# Side-chain replacements in a minibinder against an Alistipes transcriptional regulator

The site on this transcriptional regulator from Alistipes posed a mixed chemical problem: a binder had to accommodate several positively charged arginines, a small hydrophobic patch and exposed backbone polar groups, all close together.

Target sequence: MKHETSPEKRLAEWERLAEIIRRSGLSINAFALRIGLPRGENLYRIRRGANGISRDLAERIHARYPQYSIRWLLSGDEQE

Starting 77-residue minibinder: QDFEDDADFYRYTYYYYRYYFYYYARLLGVDVGVDEFNESTTRTLITIARNNTDIDDDTLLDIIDFLEDLLFYLRRL

Structure prediction before any mutation:
């Protein structure tokens, strides 16, 4: 039986991502380009709840914005 | 795309949005002129995309999300 993804988890992931994008001052596609993505569609899909934050995405965000830990991006948990 | 400074990034971002604006207009069957990269035409394209029956739903959602993001971008130019 296929496990259904939690809407609460998806919303929390989008809320963390949305706050980062808001702080950057960039439009969604501009943010995607800034962190090295070729296009912004994955970010739209996260907004729509279709995708979560992948480790690859978290690594790209952290590489450009080191203030956001990969752990916090993936789980919402503060490090240390 | 690695960018050495912010000016190159903003220039690339402008042409990225411009490129996909015309690309998606073409996919939607709309012939847009050289001076039509603007908010008004973008709103018209959103309406056309929402009424499109030929393109698969996932692609239409991505197109609509792009155009709505473009509205946000254009308001900040």
């Amino acid at each position: 039986m296929k496990h259904e993804t939690s809407p609460e988890k998806r919303l929390a992931e989008w809320e963390r991502l949305a706050e980062i994008i808001r702080r950057s001052g960039l439009s969604i596609n501009a943010f995607a380009l800034r962190i090295g993505l070729p296009r912004g569609e994955n970010l739209y899909r996260i907004r729509r709840g279709a995708n979560g934050i992948s480790r690859d995405l978290a690594e790209r965000i952290h590489a450009r914005y080191p203030q956001y830990s990969i752990r916090w991006l993936l789980s919402g948990d503060e490090q240390e | 795309q690695d960018f050495e400074d912010d000016a190159d990034f903003y220039r690339y971002t402008y042409y990225y949005y411009r490129y996909y604006f015309y690309y998606y207009a073409r996919l939607l069957g709309v012939d847009v002129g050289v001076d039509e990269f603007n908010e008004s035409t973008t709103r018209t394209l959103i309406t056309i995309a929402r009424n499109n029956t030929d393109i698969d739903d996932d692609t239409l959602l991505d197109i609509i999300d792009f155009l709505e993001d473009l509205l946000f971008y254009l308001r900040r130019l």

The binder faced the site with its first and third helices. Each mutant was built from, and compared with, the best design so far, called the template. All structures and outcomes were computed, and none was measured. Replacements always refer to the binder.

## 1. F9L and F66M

Binder Phe9 lay against target Leu26, Ala30, Leu33 and Arg34, and Phe66 against target Tyr44. With both replaced, predicted affinity fell sharply. No reliable binding arrangement emerged, possibly because the non-aromatic side chains covered these surfaces less well.

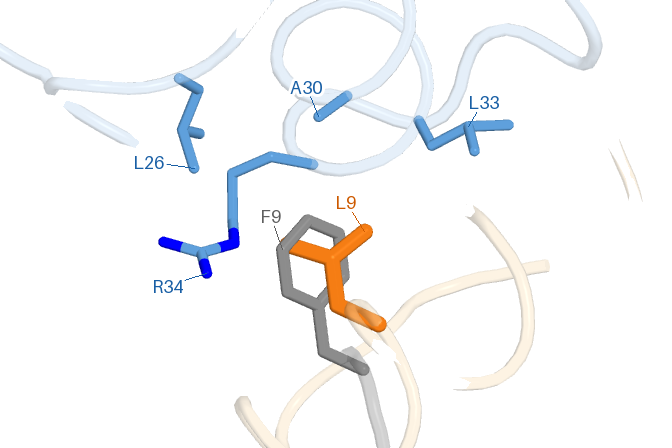
F9L near target Leu26, Ala30, Leu33 and Arg34, with the old side chain gray, the new one orange and target residues blue. Throughout, dashed lines are the polar contacts of just the one model drawn; the text counts only contacts that most of the models share.

## 2. L61Y and D69L

Binder Leu61 touched target Arg48. Asp69 contacted target Ser27, Ile28 and Tyr44, and hydrogen-bonded to the Asn29 side chain and the backbone of Ile28 and Asn29. The mutant underperformed badly in silico. Its placement was uncertain; leucine's inability to form those hydrogen bonds was a plausible cause.

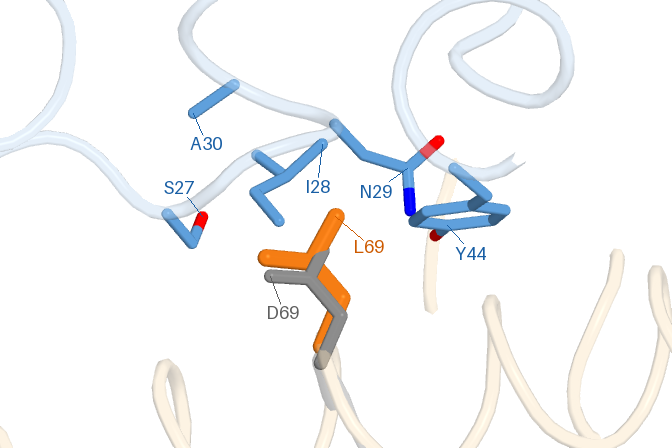
D69L overlaid on the template pose, near target Ile28 and Asn29.

## 3. Y17I and D69T

Binder Tyr17 hydrogen-bonded to target Ser27 and rested against Asn29, beside the backbone held by Asp69. A large predicted loss followed, with no dependable complex. Isoleucine lacks a hydroxyl and threonine lacks a charge, so either could have disrupted this polar cluster.

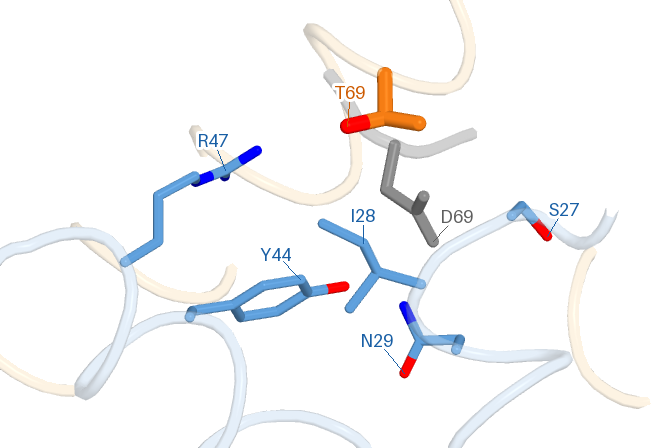
D69T overlaid on the template pose, near target Ser27, Ile28 and Asn29.

## 4. D6E and Y22I

Binder Asp6 formed a salt bridge with target Arg34, while Tyr22 made no consistent target contact. The modelled interaction got stronger, and this mutant became the template. Glu6 kept the bridge and Ile22 stayed off the target. Glutamate's longer reach may have helped, but the contacts did not explain the gain.

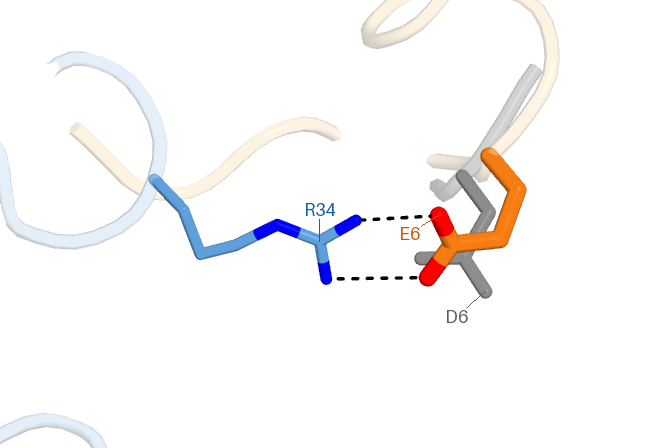
D6E beside target Arg34.

## 5. Y12R and R76N

Binder Tyr12 leaned on target Leu33, and Arg76 hydrogen-bonded to the backbone of target Gly25. Predicted affinity fell. Neither new residue held a lasting contact, and asparagine was probably too short to reach Gly25.

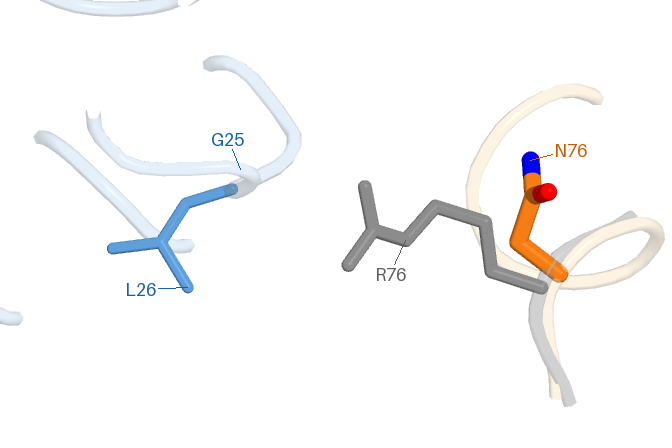
R76N near target Gly25 and Leu26.

## 6. D5S and D65Y

Binder Asp5, in a loop, had no stable target contact. Asp65 touched target Tyr44 and Arg48 and formed salt bridges with Arg47 and Arg48. The mutant outperformed the template in silico and took its place.

Ser5 remained uninvolved, while Tyr65 lay against all three target residues, its ring perhaps compensating for the lost charge pairs. Binder Glu68 now paired with Arg47, Tyr16 bonded to the Gly40 backbone, and Asp62 touched Tyr44. Binder Tyr24 lost its bond to Arg39, and Asp69 its contact with Tyr44.

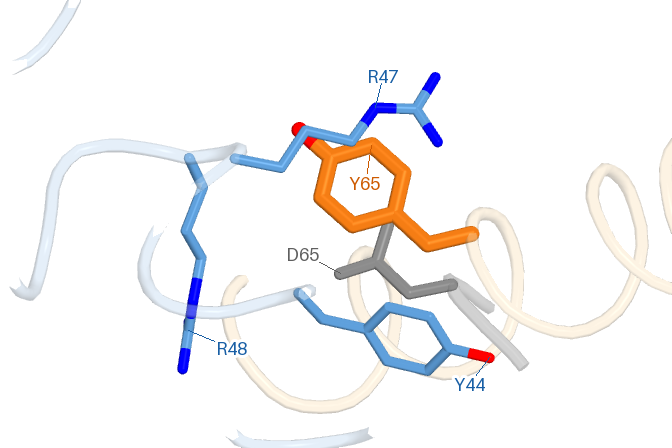
D65Y among target Tyr44, Arg47 and Arg48.

## 7. E6V, F9Y and F66S

Binder Glu6 paired with target Arg34, Phe9 covered Ala30, Leu33 and Arg34, and Phe66 met Tyr44. The modelled interaction became much weaker, and the binder could not be placed reliably. The lost charge, the added hydroxyl and the missing ring were all possible causes.

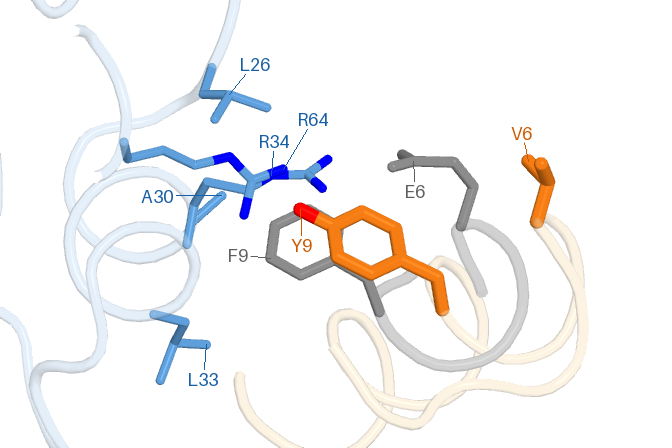
F9Y and E6V overlaid on the template pose, near target Ala30, Leu33 and Arg34.

## 8. F66W and D69E

Binder Phe66 contacted target Tyr44, and Asp69 bonded to Ile28 and Asn29. Enlarging both produced a large predicted loss and no trustworthy structure of the complex. Since ring and charge were both retained, the result suggested a tight size limit at one or both positions.

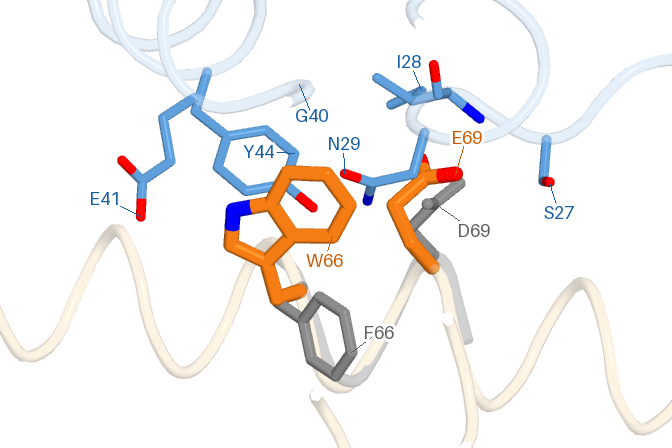
D69E and F66W overlaid on the template pose, near target Ile28, Asn29 and Tyr44.

## 9. L61F and D62E

Binder Leu61 touched target Arg48, while Asp62 touched Tyr44 and formed a salt bridge with Arg48. Predicted affinity was essentially unchanged, and the template was kept.

Phe61 reached both Tyr44 and Arg48, but Glu62 lost the bridge and approached the like-charged target Glu41. Binder Tyr17 gained a bond to the Ala30 backbone, and Tyr65 left Arg48. These effects may have cancelled.

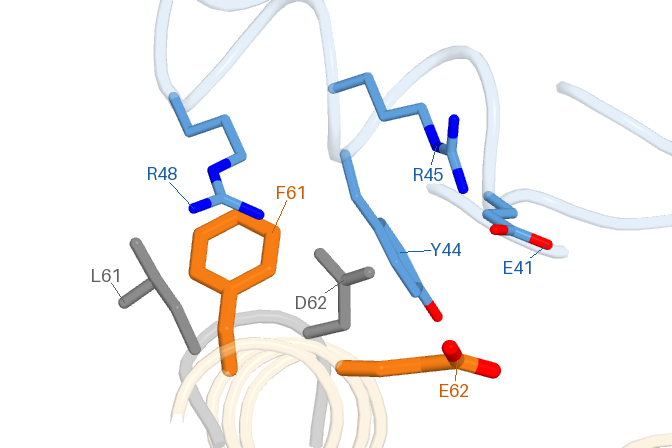
D62E and L61F near target Glu41, Tyr44 and Arg48.

## 10. Y12H and D69V

Binder Tyr12 rested on target Leu33, and Asp69 bonded to Ile28 and Asn29. In silico, the mutant underperformed by a wide margin, with its position unresolved. Valine cannot accept hydrogen bonds, making it the likelier cause, although His12 was not tested separately.

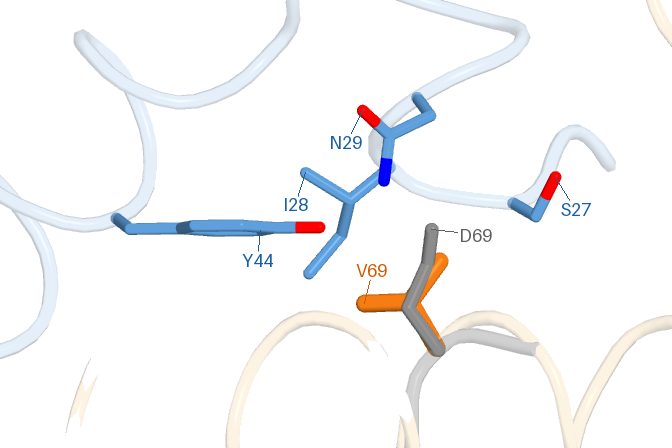
D69V overlaid on the template pose, near target Ile28 and Asn29.

## 11. F9L and Y24H

Binder Phe9 covered target Ala30, Leu33 and Arg34, and Tyr24 hydrogen-bonded to target Glu41. Predicted affinity fell steeply, and no credible binding mode was found. Leucine may have covered too little surface, or histidine may have fallen short of Glu41.

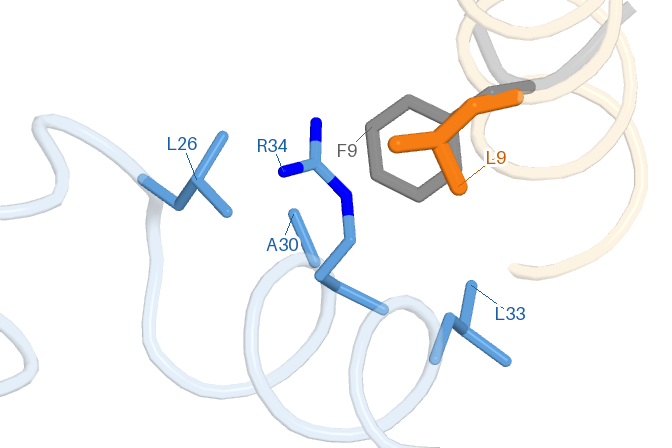
F9L near target Ala30, Leu33 and Arg34.

## 12. Y24K and Y65A

Binder Tyr24 bonded to target Glu41, and Tyr65 spanned Tyr44, Arg47 and Arg48. The modelled interaction weakened greatly.

Lys24 found no steady partner despite its complementary charge, and Ala65 touched only Tyr44, apparently too small to engage the arginines. Binder Asp2 gained a salt bridge with target Arg64, but the Glu68 bridge to Arg47, the Asp62 contact with Tyr44 and a Tyr17 bond to the Asn29 backbone disappeared.

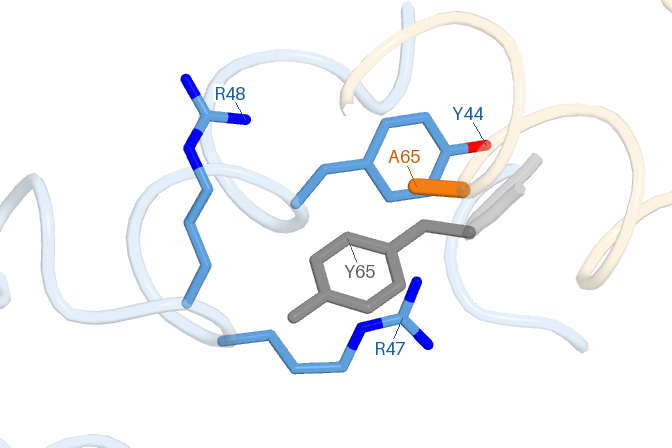
Y65A near target Tyr44, Arg47 and Arg48.

## 13. F3H, Y17R and F72P

Binder Phe3 grazed target Leu33, Tyr17 bonded to Ser27 and the Asn29 backbone, and Phe72 lay against Ser27. The predicted loss was large, and the complex was poorly defined. Proline could have distorted the third helix, and arginine brought positive charge toward an already positive site.

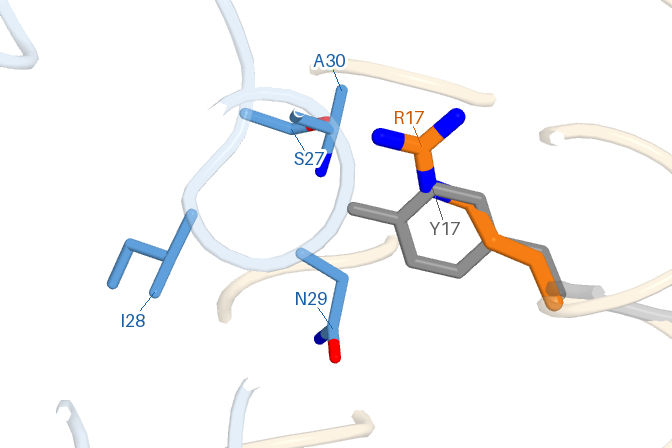
Y17R overlaid on the template pose, near target Ser27 and Asn29.

## 14. F9Y, Y24Q and R76E

Binder Phe9 sat on target Ala30, Leu33 and Arg34, Tyr24 bonded to Glu41, and Arg76 brushed Gly25. The mutant strongly underperformed in silico and had no reliable docked position. Tyrosine had now fared poorly twice at position 9, as had leucine, suggesting a close fit for phenylalanine, though other replacements always accompanied them.

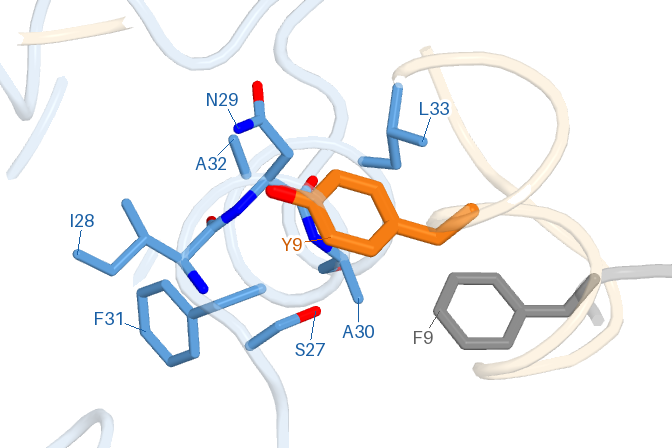
F9Y overlaid on the template pose, near target Ala30 and Leu33.

## 15. Y12R, T13V and Y65D

Binder Tyr12 touched target Leu33, Thr13 touched Ala30 and Leu33, and Tyr65 spanned Tyr44, Arg47 and Arg48. Predicted affinity rose, and the mutant became the template.

Arg12 only skimmed Leu33, Val13 met Ala30, and Asp65 touched Tyr44 and restored both arginine salt bridges. Binder Tyr10 gained contact with Leu26, and the Leu61 backbone bonded to Arg48. The same Glu68, Asp62 and Tyr17 contacts were lost as in mutant 12.

Valine plausibly suited the nonpolar patch better than threonine, but no replacement could be credited alone. Y12R had earlier accompanied a predicted loss, and the reverse change at position 65 a predicted gain.

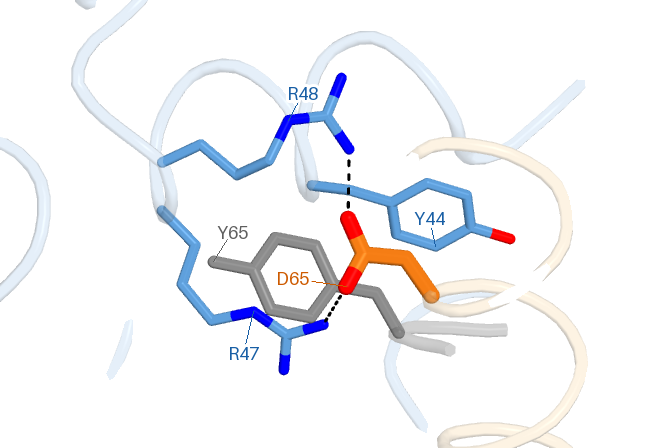
Y65D among target Tyr44, Arg47 and Arg48.

## 16. R12V and D69F

Binder Arg12 made marginal contact with target Leu33, while Asp69 bonded to Ile28 and Asn29. The modelled interaction got far weaker, with no convincing placement. A bulky nonpolar ring probably left the target's backbone groups without a partner.

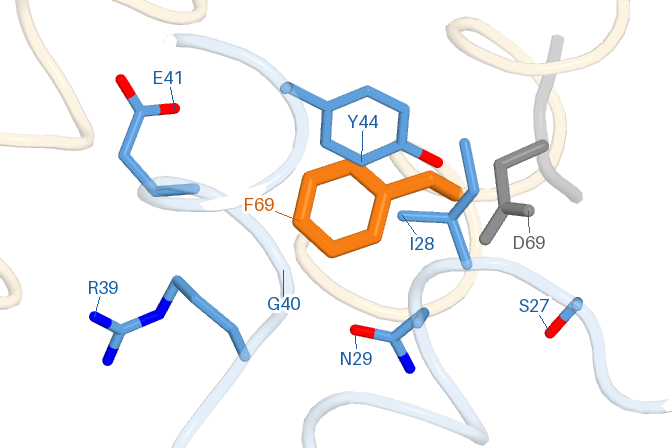
D69F near target Ser27, Ile28 and Asn29.

## 17. E6L, D65N and D69L

Binder Glu6 paired with target Arg34, Asp65 paired with Arg47 and Arg48, and Asp69 bonded to Ile28 and Asn29. Predicted affinity fell drastically, and the binding mode was left undetermined. Removing three carboxylates presumably cost both the salt bridges and the backbone hydrogen bonds.

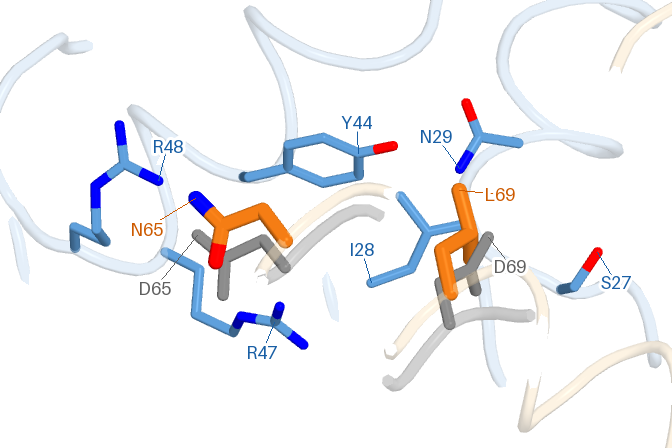
D69L and D65N overlaid on the template pose, near target Ile28, Asn29, Arg47 and Arg48.

## The resulting design and what the predictions favored

Mutant 15 was the best design overall. It carried D5S, D6E, Y12R, T13V and Y22I, had a confidently modelled interface, and far outperformed the starting design in silico.

Final sequence: QDFESEADFYRRVYYYYRYYFIYYARLLGVDVGVDEFNESTTRTLITIARNNTDIDDDTLLDIIDFLEDLLFYLRRL

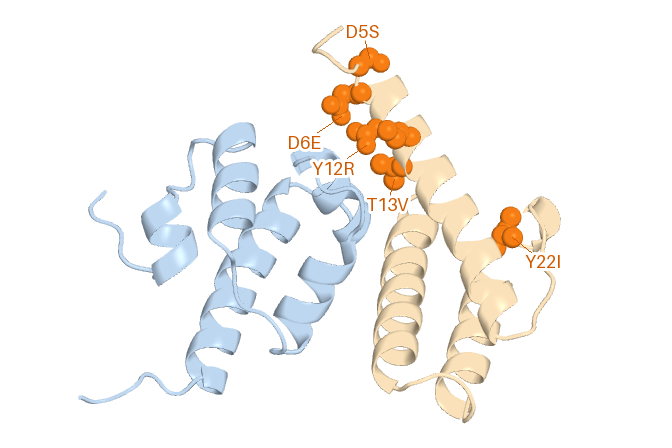
The final complex, with the target pale blue, the binder pale orange and side chains that differ from the start as orange spheres.

The predictions most consistently favored binder Asp69, whose short carboxylate met the backbone of target Ile28 and Asn29 at the start of a helix. Every mutant that replaced it, even with glutamate, showed a large predicted loss, although each also carried another change.

They also favored acids facing the target's arginines: binder Glu6 for Arg34, Asp62 for Arg45 and Arg48, and Asp65 for Arg47 and Arg48. Tyrosine was a workable alternative at position 65. Binder Phe9 and Val13 supplied nonpolar cover around target Ala30 and Leu33, as Phe66 did for Tyr44. Binder Tyr16, Tyr17 and Tyr24 provided hydrogen bonds to target Asn29, Ser27 and Glu41, respectively.

On this evidence, the changes to avoid were resizing Asp69 or removing its charge, replacing the rings at positions 9, 17, 24 and 66, shrinking position 65 to alanine, and extending an acid toward target Glu41.